# Design review: a nanobody against arsenate reductase

Target, arsenate reductase from Alphaproteobacteria: MITLYGIKTCETCRKATRALEEAGREVTVVDLRKDPPTTAFLEALIAAAPDKALNRSSATWRKLPDEEKARAETDLAGLLRDNPTLIKRPVIMDEDGGLYVGWNAETKFALGP

Starting nanobody (VHH), numbered sequentially along the chain: QVQLVESGGGSVQAGGSLRLSCAASGKLSNFLWVGWFRQAPGKEREGVAALNRFNDRGYYADSVKGRFTVSLDNAKNTVYLQMNSLKPEDTALYYCAAAKSGSWSSIPRGEVDYWGQGTQVTVSA

The predicted pose of the binder on its target:
Amino acid sequence: MITLYGIKTCETCRKATRALEEAGREVTVVDLRKDPPTTAFLEALIAAAPDKALNRSSATWRKLPDEEKARAETDLAGLLRDNPTLIKRPVIMDEDGGLYVGWNAETKFALGP
Amino acid sequence: QVQLVESGGGSVQAGGSLRLSCAASGKLSNFLWVGWFRQAPGKEREGVAALNRFNDRGYYADSVKGRFTVSLDNAKNTVYLQMNSLKPEDTALYYCAAAKSGSWSSIPRGEVDYWGQGTQVTVSA
């Protein structure tokens, strides 16, 4: 069972889910707005993917006041908790607990669609 | 920068129980994986049990499933391995380990960032 963490409006998350299912994998989707991430979840994400966890390309990021953007350096877990749309999506955990961030060539190679 | 110190090893008869502890000097919240490996004489080091801090699930070698439980006490920054129904085959040096990344199947191959010194567990027939 693969767990995919995303947001309902995330098209990349839907594409990744479809690709994995078409490859014969069982996928469970967790909506980060409905099931808000814990601080522990976010700290583990940041530890595993320190350069990838924050989505600086999002409209949410571009609209943030400078004071909030500065939290990326001082309280990244808190910033992501307050703004789930800033979390780089999808976050995918495979059956062996491997953690992958983003639907990119590295993730596709690891997960095999 | 993280030191892992194991305790709780010893000798027991088959069918007995032991609980291993691993105290960490640095925040275990900085790791995706915390857990336990073992090495018996003449064998390669193998994963025994590890906790994935992202999904809060324990992962276990088939040989220990149902008998061993890994757990974490965040307040004490300590990882435990509860070992029940011990068998002579469980005799080994047990190491605490922490890793920032990897999957359960890949961790034994060098993705462990920090190792403890090991604690001996000996199970007599």
């Amino acid at each position: 069972m693969i767990t995919l963490y995303g947001i309902k409006t995330c098209e990349t998350c839907r594409k990744a889910t479809r690709a994995l299912e078409e490859a014969g994998r069982e996928v469970t989707v967790v909506d980060l707005r409905k099931d808000p991430p814990t601080t522990a979840f976010l700290e583990a994400l940041i530890a595993a993917a320190p350069d990838k966890a924050l989505n600086r390309s999002s409209a949410t990021w571009r609209k943030l006041p400078d004071e909030e953007k500065a939290r990326a350096e001082t309280d990244l877990a808190g910033l992501l908790r307050d703004n789930p749309t800033l979390i780089k999506r999808p976050v995918i955990m495979d059956e062996d607990g491997g953690l992958y961030v983003g639907w990119n060539a590295e993730t596709k190679f690891a997960l095999g669609p | 920068q993280v030191q892992l110190v194991e305790s709780g090893g010893g000798s027991v008869q088959a069918g007995g129980s032991l609980r291993l502890s691993c105290a960490a000097s640095g925040k275990l919240s900085n790791f995706l994986w915390v857990g336990w490996f073992r090495q018996a004489p003449g064998k390669e080091r193998e994963g025994v049990a590890a906790l994935n801090r992202f999904n809060d699930r324990g992962y276990y070698a088939d040989s220990v499933k149902g008998r061993f439980t890994v757990s974490l006490d965040n307040a004490k920054n300590t990882v435990y391995l509860q070992m029940n129904s011990l068998k002579p085959e469980d005799t080994a040096l047990y190491y605490c380990a922490a890793a920032k990344s990897g999957s359960w199947s890949s961790i034994p191959r060098g993705e462990v960032d920090y190792w403890g010194q090991g604690t001996q567990v000996t199970v007599s027939a």

All structures and binding outcomes described here were computed, not measured.

1. The first candidate carried a single mutation, N30D, and was predicted to leave binding essentially unchanged. The template therefore stayed as it was. Asn30 sat in CDR1 at the edge of the interface, where it made only marginal contact with the target's Ala47, and Asp30 did the same. Ala47 has a small, nonpolar side chain, which probably gave it little means of telling a neutral amide from a negative charge.

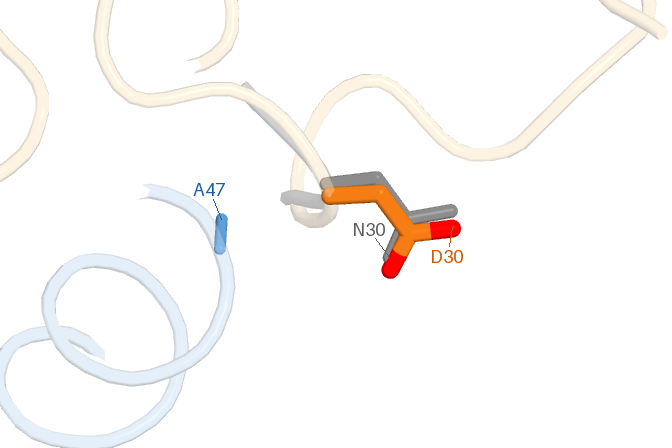
Close-up of N30D, with the old side chain in gray, the new one in orange and the target's Ala47 in blue. Each close-up shows one of several predicted models, with close polar atoms joined by dashes; some don't hold up in repeat predictions, and the text doesn't count them.

2. S103T, in CDR3, was the next mutation. Predicted binding was again about level with the template, which was kept. Ser103 had rested against the target's Asp96, in a loop. Thr103 kept that contact, added a hydrogen bond to Asp96 and also touched Gly98. Elsewhere, the binder's Ser29 came to lie against Glu43. Thr retains the hydroxyl of Ser and is only slightly larger, which may be why the exchange was tolerated; the extra contacts brought no predicted gain.

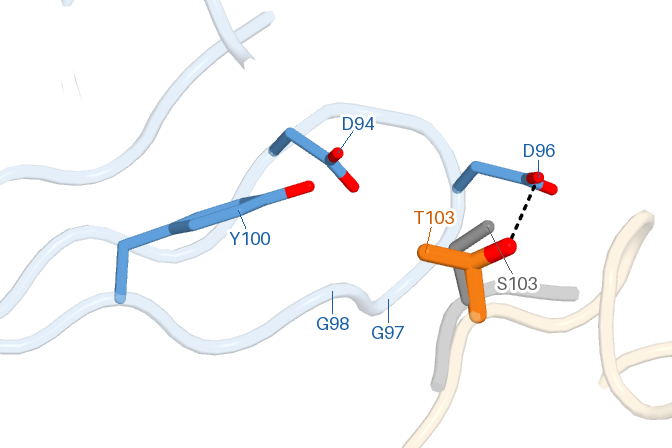
Close-up of S103T, with the target's Asp94, Asp96, Gly97, Gly98 and Tyr100 drawn.

3. This candidate combined N55L in CDR2 with S103T in CDR3. It was predicted to impair binding severely, and the template did not change. Asn55 had lain against the target's Met93, while Ser103 had touched Asp96. With both mutations, the model no longer placed the nanobody reliably, so no new contacts could be read. Since S103T alone had been neutral, the loss pointed to N55L. Contact with Met93 does not explain it, because Leu is itself a plausible partner for a nonpolar side chain.

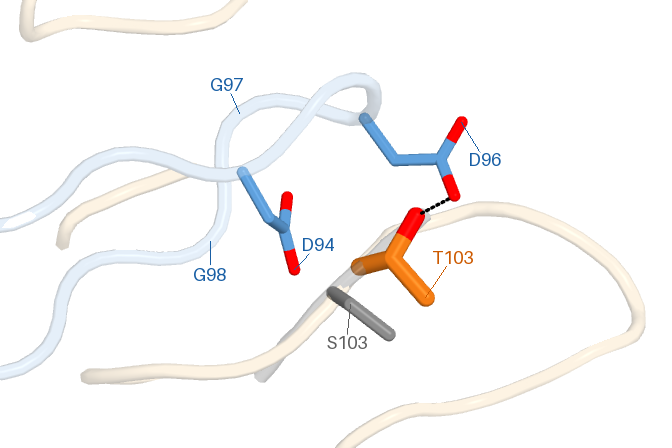
Close-up of S103T, with the target's Asp94, Asp96, Gly97 and Gly98 drawn.

4. F54Y changed one residue at the tip of CDR2, and binding was predicted to be strongly impaired. The template was retained. Phe54 had filled a largely nonpolar pocket on the target, formed by Tyr5, Phe41, Ala44, Leu45, Val91, Met93 and Leu99. No trustworthy placement emerged for the Tyr54 version. Tyr keeps the aromatic ring but adds a polar hydroxyl, which was probably unwelcome among these mostly nonpolar side chains.

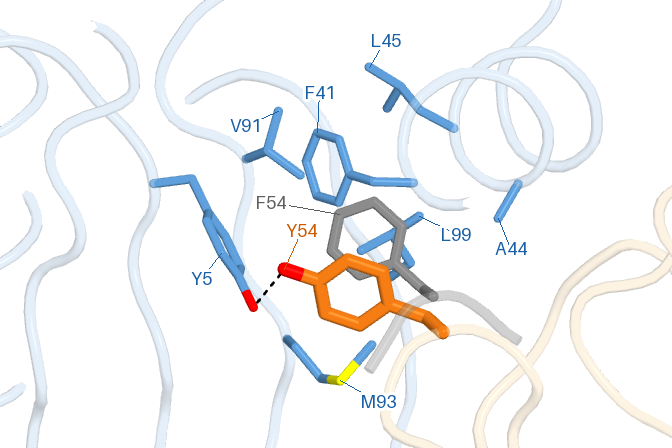
Close-up of F54Y, with the target's Tyr5, Phe41, Ala44, Leu45, Val91, Met93 and Leu99 drawn.

5. With S105N in CDR3, the candidate was predicted to bind far more weakly than the template, so the mutation was not carried forward. Ser105 had made a hydrogen bond to the target's Asp96. The Asn105 model gave no dependable arrangement at the interface. Asn can also form hydrogen bonds, so polarity alone does not account for the loss; its larger size may have been harder to accommodate.

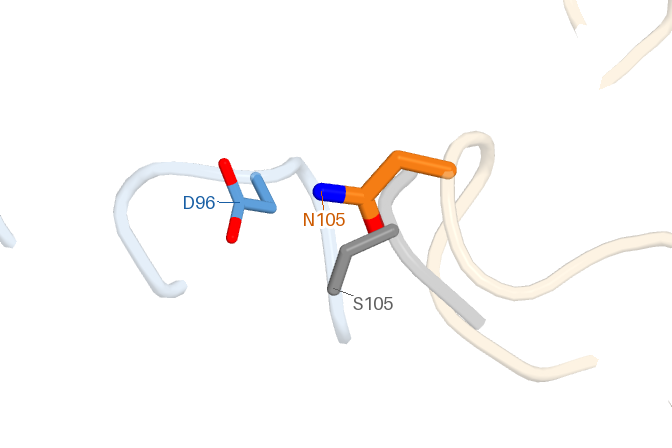
Close-up of S105N, with the target's Asp96 drawn.

6. F54I returned to the tip of CDR2. This candidate was predicted to improve binding clearly, and it became the new template. Ile54 occupied the same pocket as Phe54, touching Tyr5, Phe41, Ala44, Leu45, Met93 and Leu99 but no longer Val91. Around it, the binder's Lys27 gained a salt bridge with Glu43, while Asn55 lost its contact with Met93. A likely reason is that Ile is smaller than Phe yet still wholly nonpolar, which suits the pocket's lining.

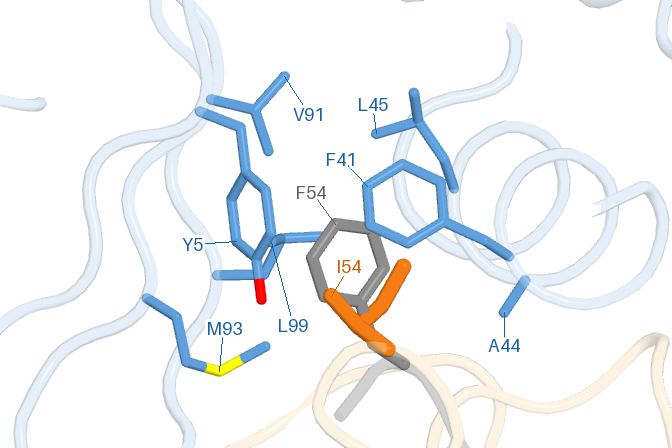
Close-up of F54I, with the target's Tyr5, Phe41, Ala44, Leu45, Val91, Met93 and Leu99 drawn.

7. Two CDR2 mutations, N52S and I54L, were made together on the Ile54 template. The pair was predicted to impair binding severely, leaving that template in place. Asn52 had touched Met93 and used its side chain to hydrogen-bond to the backbone of Gly97, while Ile54 had filled the nonpolar pocket. Neither set of contacts could be confirmed in the new model. Because Leu is as nonpolar as Ile, the shorter Ser52 was the likelier problem, although the pair did not separate the two effects.

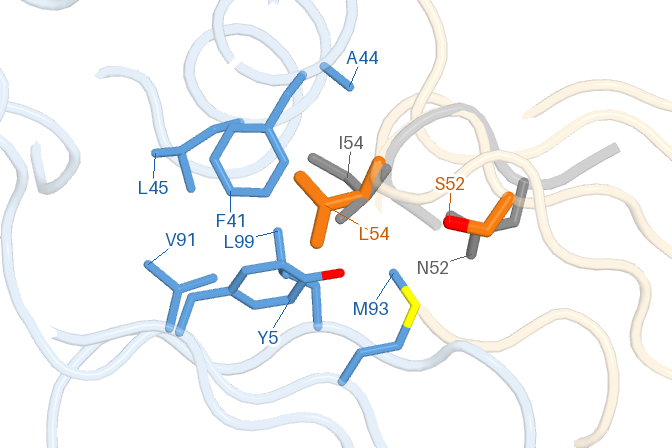
Close-up of I54L and N52S, with the target's Tyr5, Phe41, Ala44, Leu45, Val91, Met93 and Leu99 drawn.

8. F31I and L32D altered neighboring residues in CDR1. Together they were predicted to cause a large loss of binding, and the template was kept. Phe31 had only grazed the target's Ala44; Leu32 had lightly touched Ala44 and Leu99. No reliable interface was modelled afterward. Asp32 put a negative charge beside nonpolar target residues, a plausible source of trouble, but the contribution of F31I remained unknown.

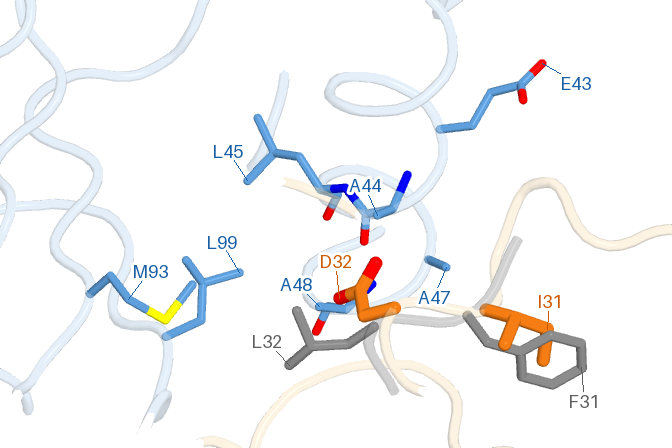
Close-up of L32D and F31I laid onto the earlier design's pose, with the target's Glu43, Ala44, Leu45, Ala47, Ala48, Met93 and Leu99 drawn.

9. The next candidate joined L32P in CDR1 to G102A in CDR3. Binding was predicted to be greatly impaired, so neither mutation was adopted. Leu32 had made slight contact with Ala44 and Leu99, and Gly102 had come close to Gly97 and Gly98 on a target strand. The changed nanobody could not be positioned with confidence. Such light contacts do not explain so large a loss, nor can it be assigned to either mutation.

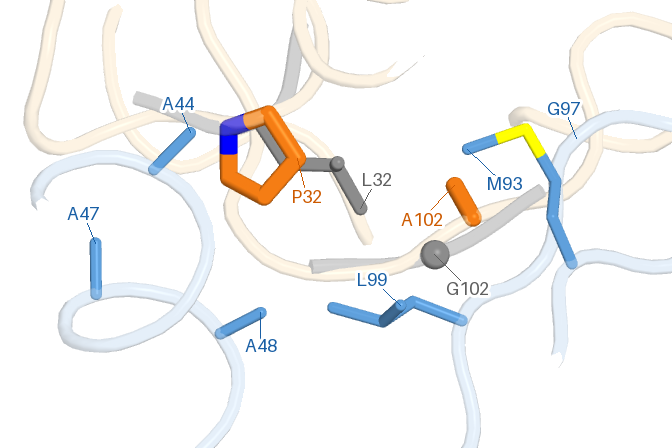
Close-up of L32P and G102A, with the target's Ala44, Ala47, Ala48, Met93, Gly97 and Leu99 drawn.

10. K27F, near CDR1, was paired with Y59L in CDR2. The prediction was a severe loss of binding, and the template remained unchanged. Lys27 had formed a salt bridge with the target's Glu43, and Tyr59 had lain against Asp96 and Gly97. After the changes, the interface could not be modelled dependably. Phe27 lacked the positive charge needed to pair with Glu43, which may have contributed, but so may the loss of Tyr59's aromatic ring.

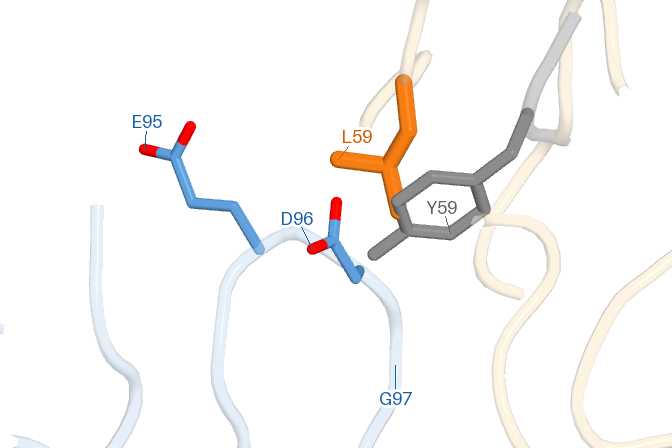
Close-up of Y59L, with the target's Glu95, Asp96 and Gly97 drawn.

11. F31M in CDR1 and G102L in CDR3 were tested together. The result was a strongly impaired prediction, and the template stood. Phe31 had made marginal contact with Ala44, while Gly102 had skirted Gly97 and Gly98. Neither replacement could be assigned a dependable position at the target. Leu102 was much bulkier than Gly and may have crowded that approach, though the pair left the cause unresolved.

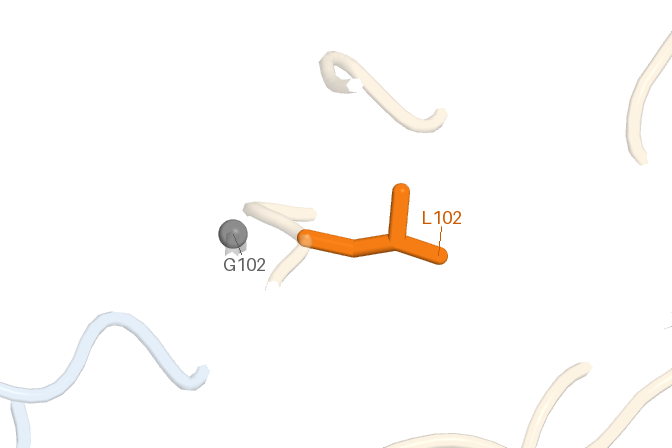
Close-up of G102L, with no target residue close enough to be drawn.

12. This candidate carried S29R in CDR1 and S103N in CDR3, and was predicted to bind much less well than the template, which was retained. Ser29 had hydrogen-bonded to Glu43 and, backbone to backbone, to Ala44. Ser103 had touched Asp96 and formed a hydrogen bond with it. The altered model offered no interface that could be trusted. Both replacements were larger than Ser, so crowding is possible, but neither was isolated.

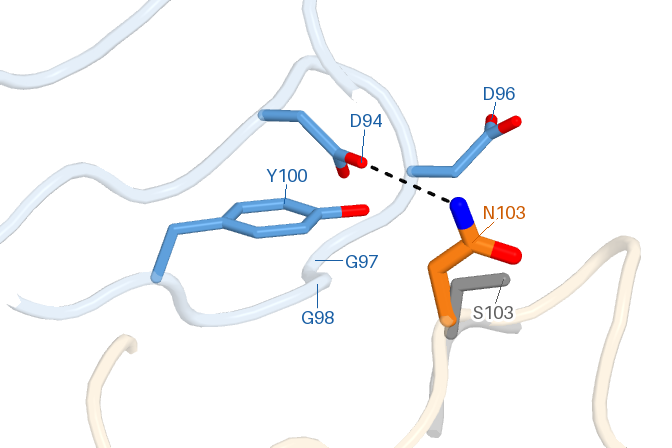
Close-up of S103N, with the target's Asp94, Asp96, Gly97, Gly98 and Tyr100 drawn.

13. S105N was tried again, now alongside Ile54. It was predicted to impair binding plainly, though less drastically than on the starting design, and the template was not replaced. Ser105 had hydrogen-bonded to Asp96 through both its backbone and its side chain. Asn105 kept a hydrogen bond to Asp96 but lost the one from its backbone, and Ser103 lost its own hydrogen bond to the same residue. The bulkier Asn probably disturbed this compact polar cluster.

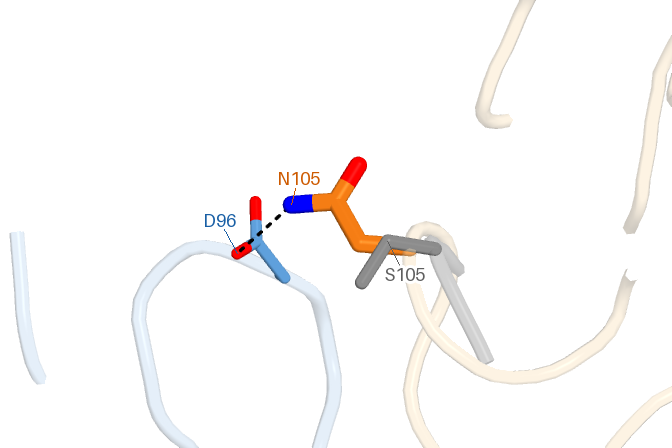
Close-up of S105N, with the target's Asp96 drawn.

14. R53Y in CDR2 came together with S105M in CDR3. Predicted binding fell sharply, and the template was kept. Arg53 had made only peripheral contact with Ala40 and Ala44 on a target helix, whereas Ser105 had hydrogen-bonded to Asp96 through backbone and side chain. No credible replacement contacts were modelled. Met lacks a hydroxyl with which to satisfy the charged Asp96, a probable handicap, but R53Y may also have contributed.

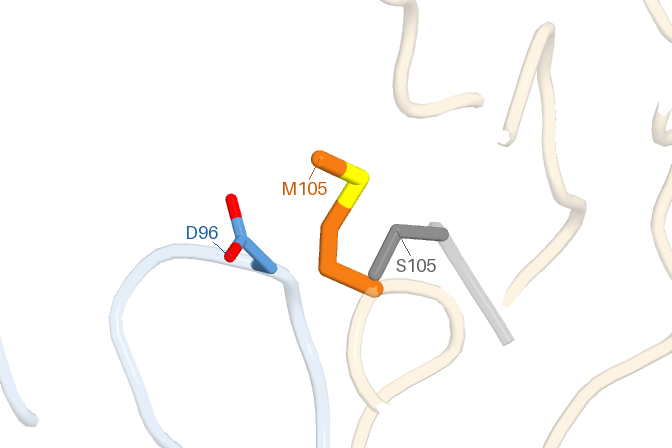
Close-up of S105M, with the target's Asp96 drawn.

15. G102N and W104R changed two nearby CDR3 residues, and the pair was predicted to impair binding severely. Neither entered the template. Gly102 had passed close to Gly97 and Gly98. Trp104 had lain against Asp96 while their backbones shared a hydrogen bond. The new model did not settle into a reliable interface. Arg104 offered a positive charge near Asp96 but gave up Trp's broad aromatic surface, which may have mattered more; G102N clouds that reading.

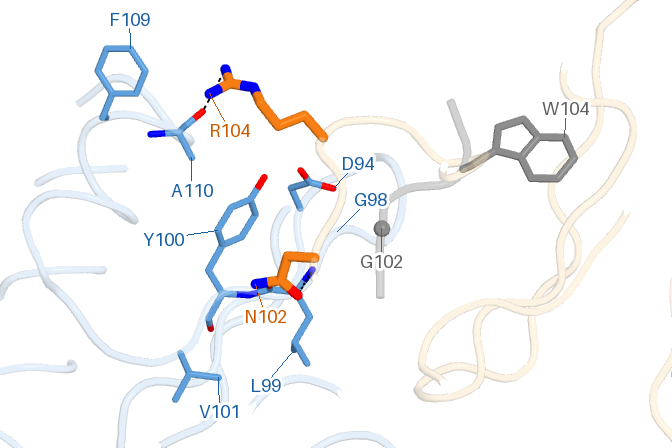
Close-up of G102N and W104R, with the target's Asp94, Gly98, Leu99, Tyr100, Val101, Phe109 and Ala110 drawn.

16. S29K in CDR1 was combined with N52D in CDR2. Binding was predicted to suffer a large loss, so the template carried on unchanged. Ser29 had hydrogen-bonded to Glu43 and to the backbone of Ala44; Asn52 had touched Met93 and bonded through its side chain to Gly97's backbone. None of this was recovered with confidence. Asp52 replaced a neutral amide with a negative charge, which may have upset that contact, but S29K could also have been at fault.

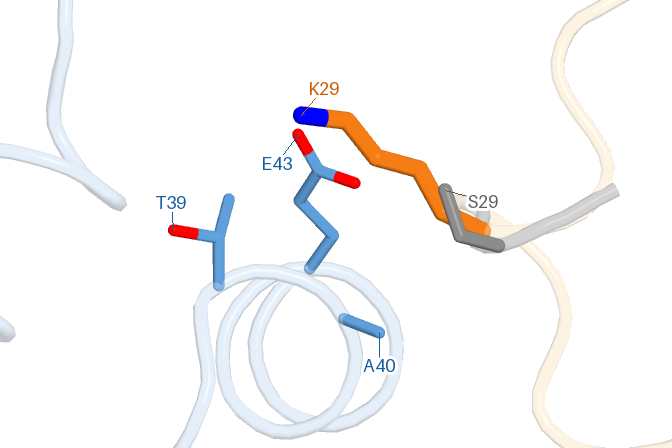
Close-up of S29K laid onto the earlier design's pose, with the target's Thr39, Ala40 and Glu43 drawn.

17. I54L in CDR2 was joined by P108L in CDR3. The pair was predicted to improve binding clearly and became the new template. Leu54 kept Ile54's contacts with Tyr5, Phe41, Leu45, Met93 and Leu99, but not Ala44. Residue 108 had no lasting target contact before or after. Ser29 now lay against Glu43 and Asn55 against Met93, while Lys27 lost its salt bridge and Tyr59 its contact with Asp96. These mixed changes do not explain the gain, and the two mutations were not separated.

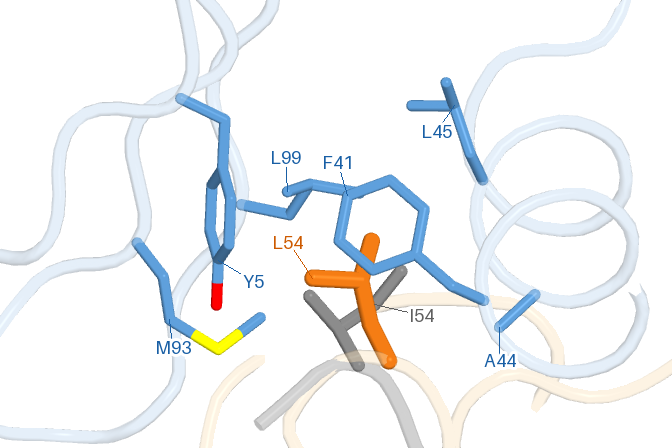
Close-up of I54L, with the target's Tyr5, Phe41, Ala44, Leu45, Met93 and Leu99 drawn.

The last template, carrying F54L and P108L relative to the start, was the best overall. It was predicted to bind far better than the starting nanobody, with moderate confidence in its modelled interface.

Final nanobody: QVQLVESGGGSVQAGGSLRLSCAASGKLSNFLWVGWFRQAPGKEREGVAALNRLNDRGYYADSVKGRFTVSLDNAKNTVYLQMNSLKPEDTALYYCAAAKSGSWSSILRGEVDYWGQGTQVTVSA

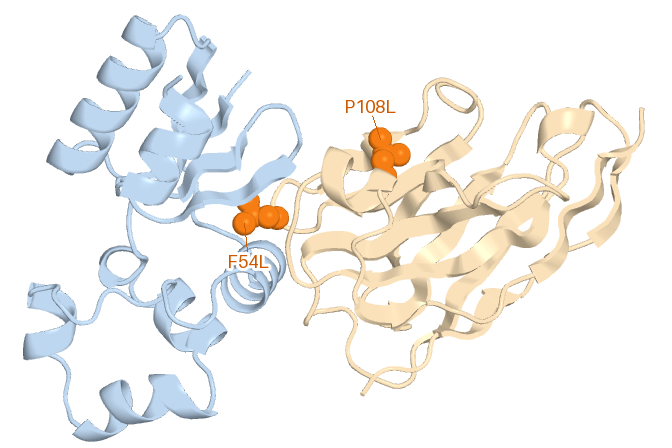
The whole final complex, with the target in pale blue, the binder in pale orange and the side chains that differ from the start as orange spheres.

**What this target wants from a binder**

The predictions favor a nonpolar, aliphatic side chain at position 54, set into the pocket around Phe41, Leu45, Met93 and Leu99. Ile improved on Phe, and Leu did well alongside P108L but not alongside N52S. Tyr is best avoided there. Beside the pocket, they favor keeping Asn52, whose side chain reaches Gly97's backbone, and Asn55, which Leu replaced poorly.

Around Asp96, small hydroxyl side chains fared best: Ser at 105, and Ser or Thr at 103. Asn105 was unfavorable on both templates. Trp104 and Tyr59 look worth keeping, although they were changed only in combinations.

Ser29, facing Glu43, is also a cautious keep, since both positively charged replacements appeared in failed pairs. The same doubt covers Leu32 and Gly102. Lys27's salt bridge was not essential, as the final design lacked it. Position 30 tolerated Asp without benefit.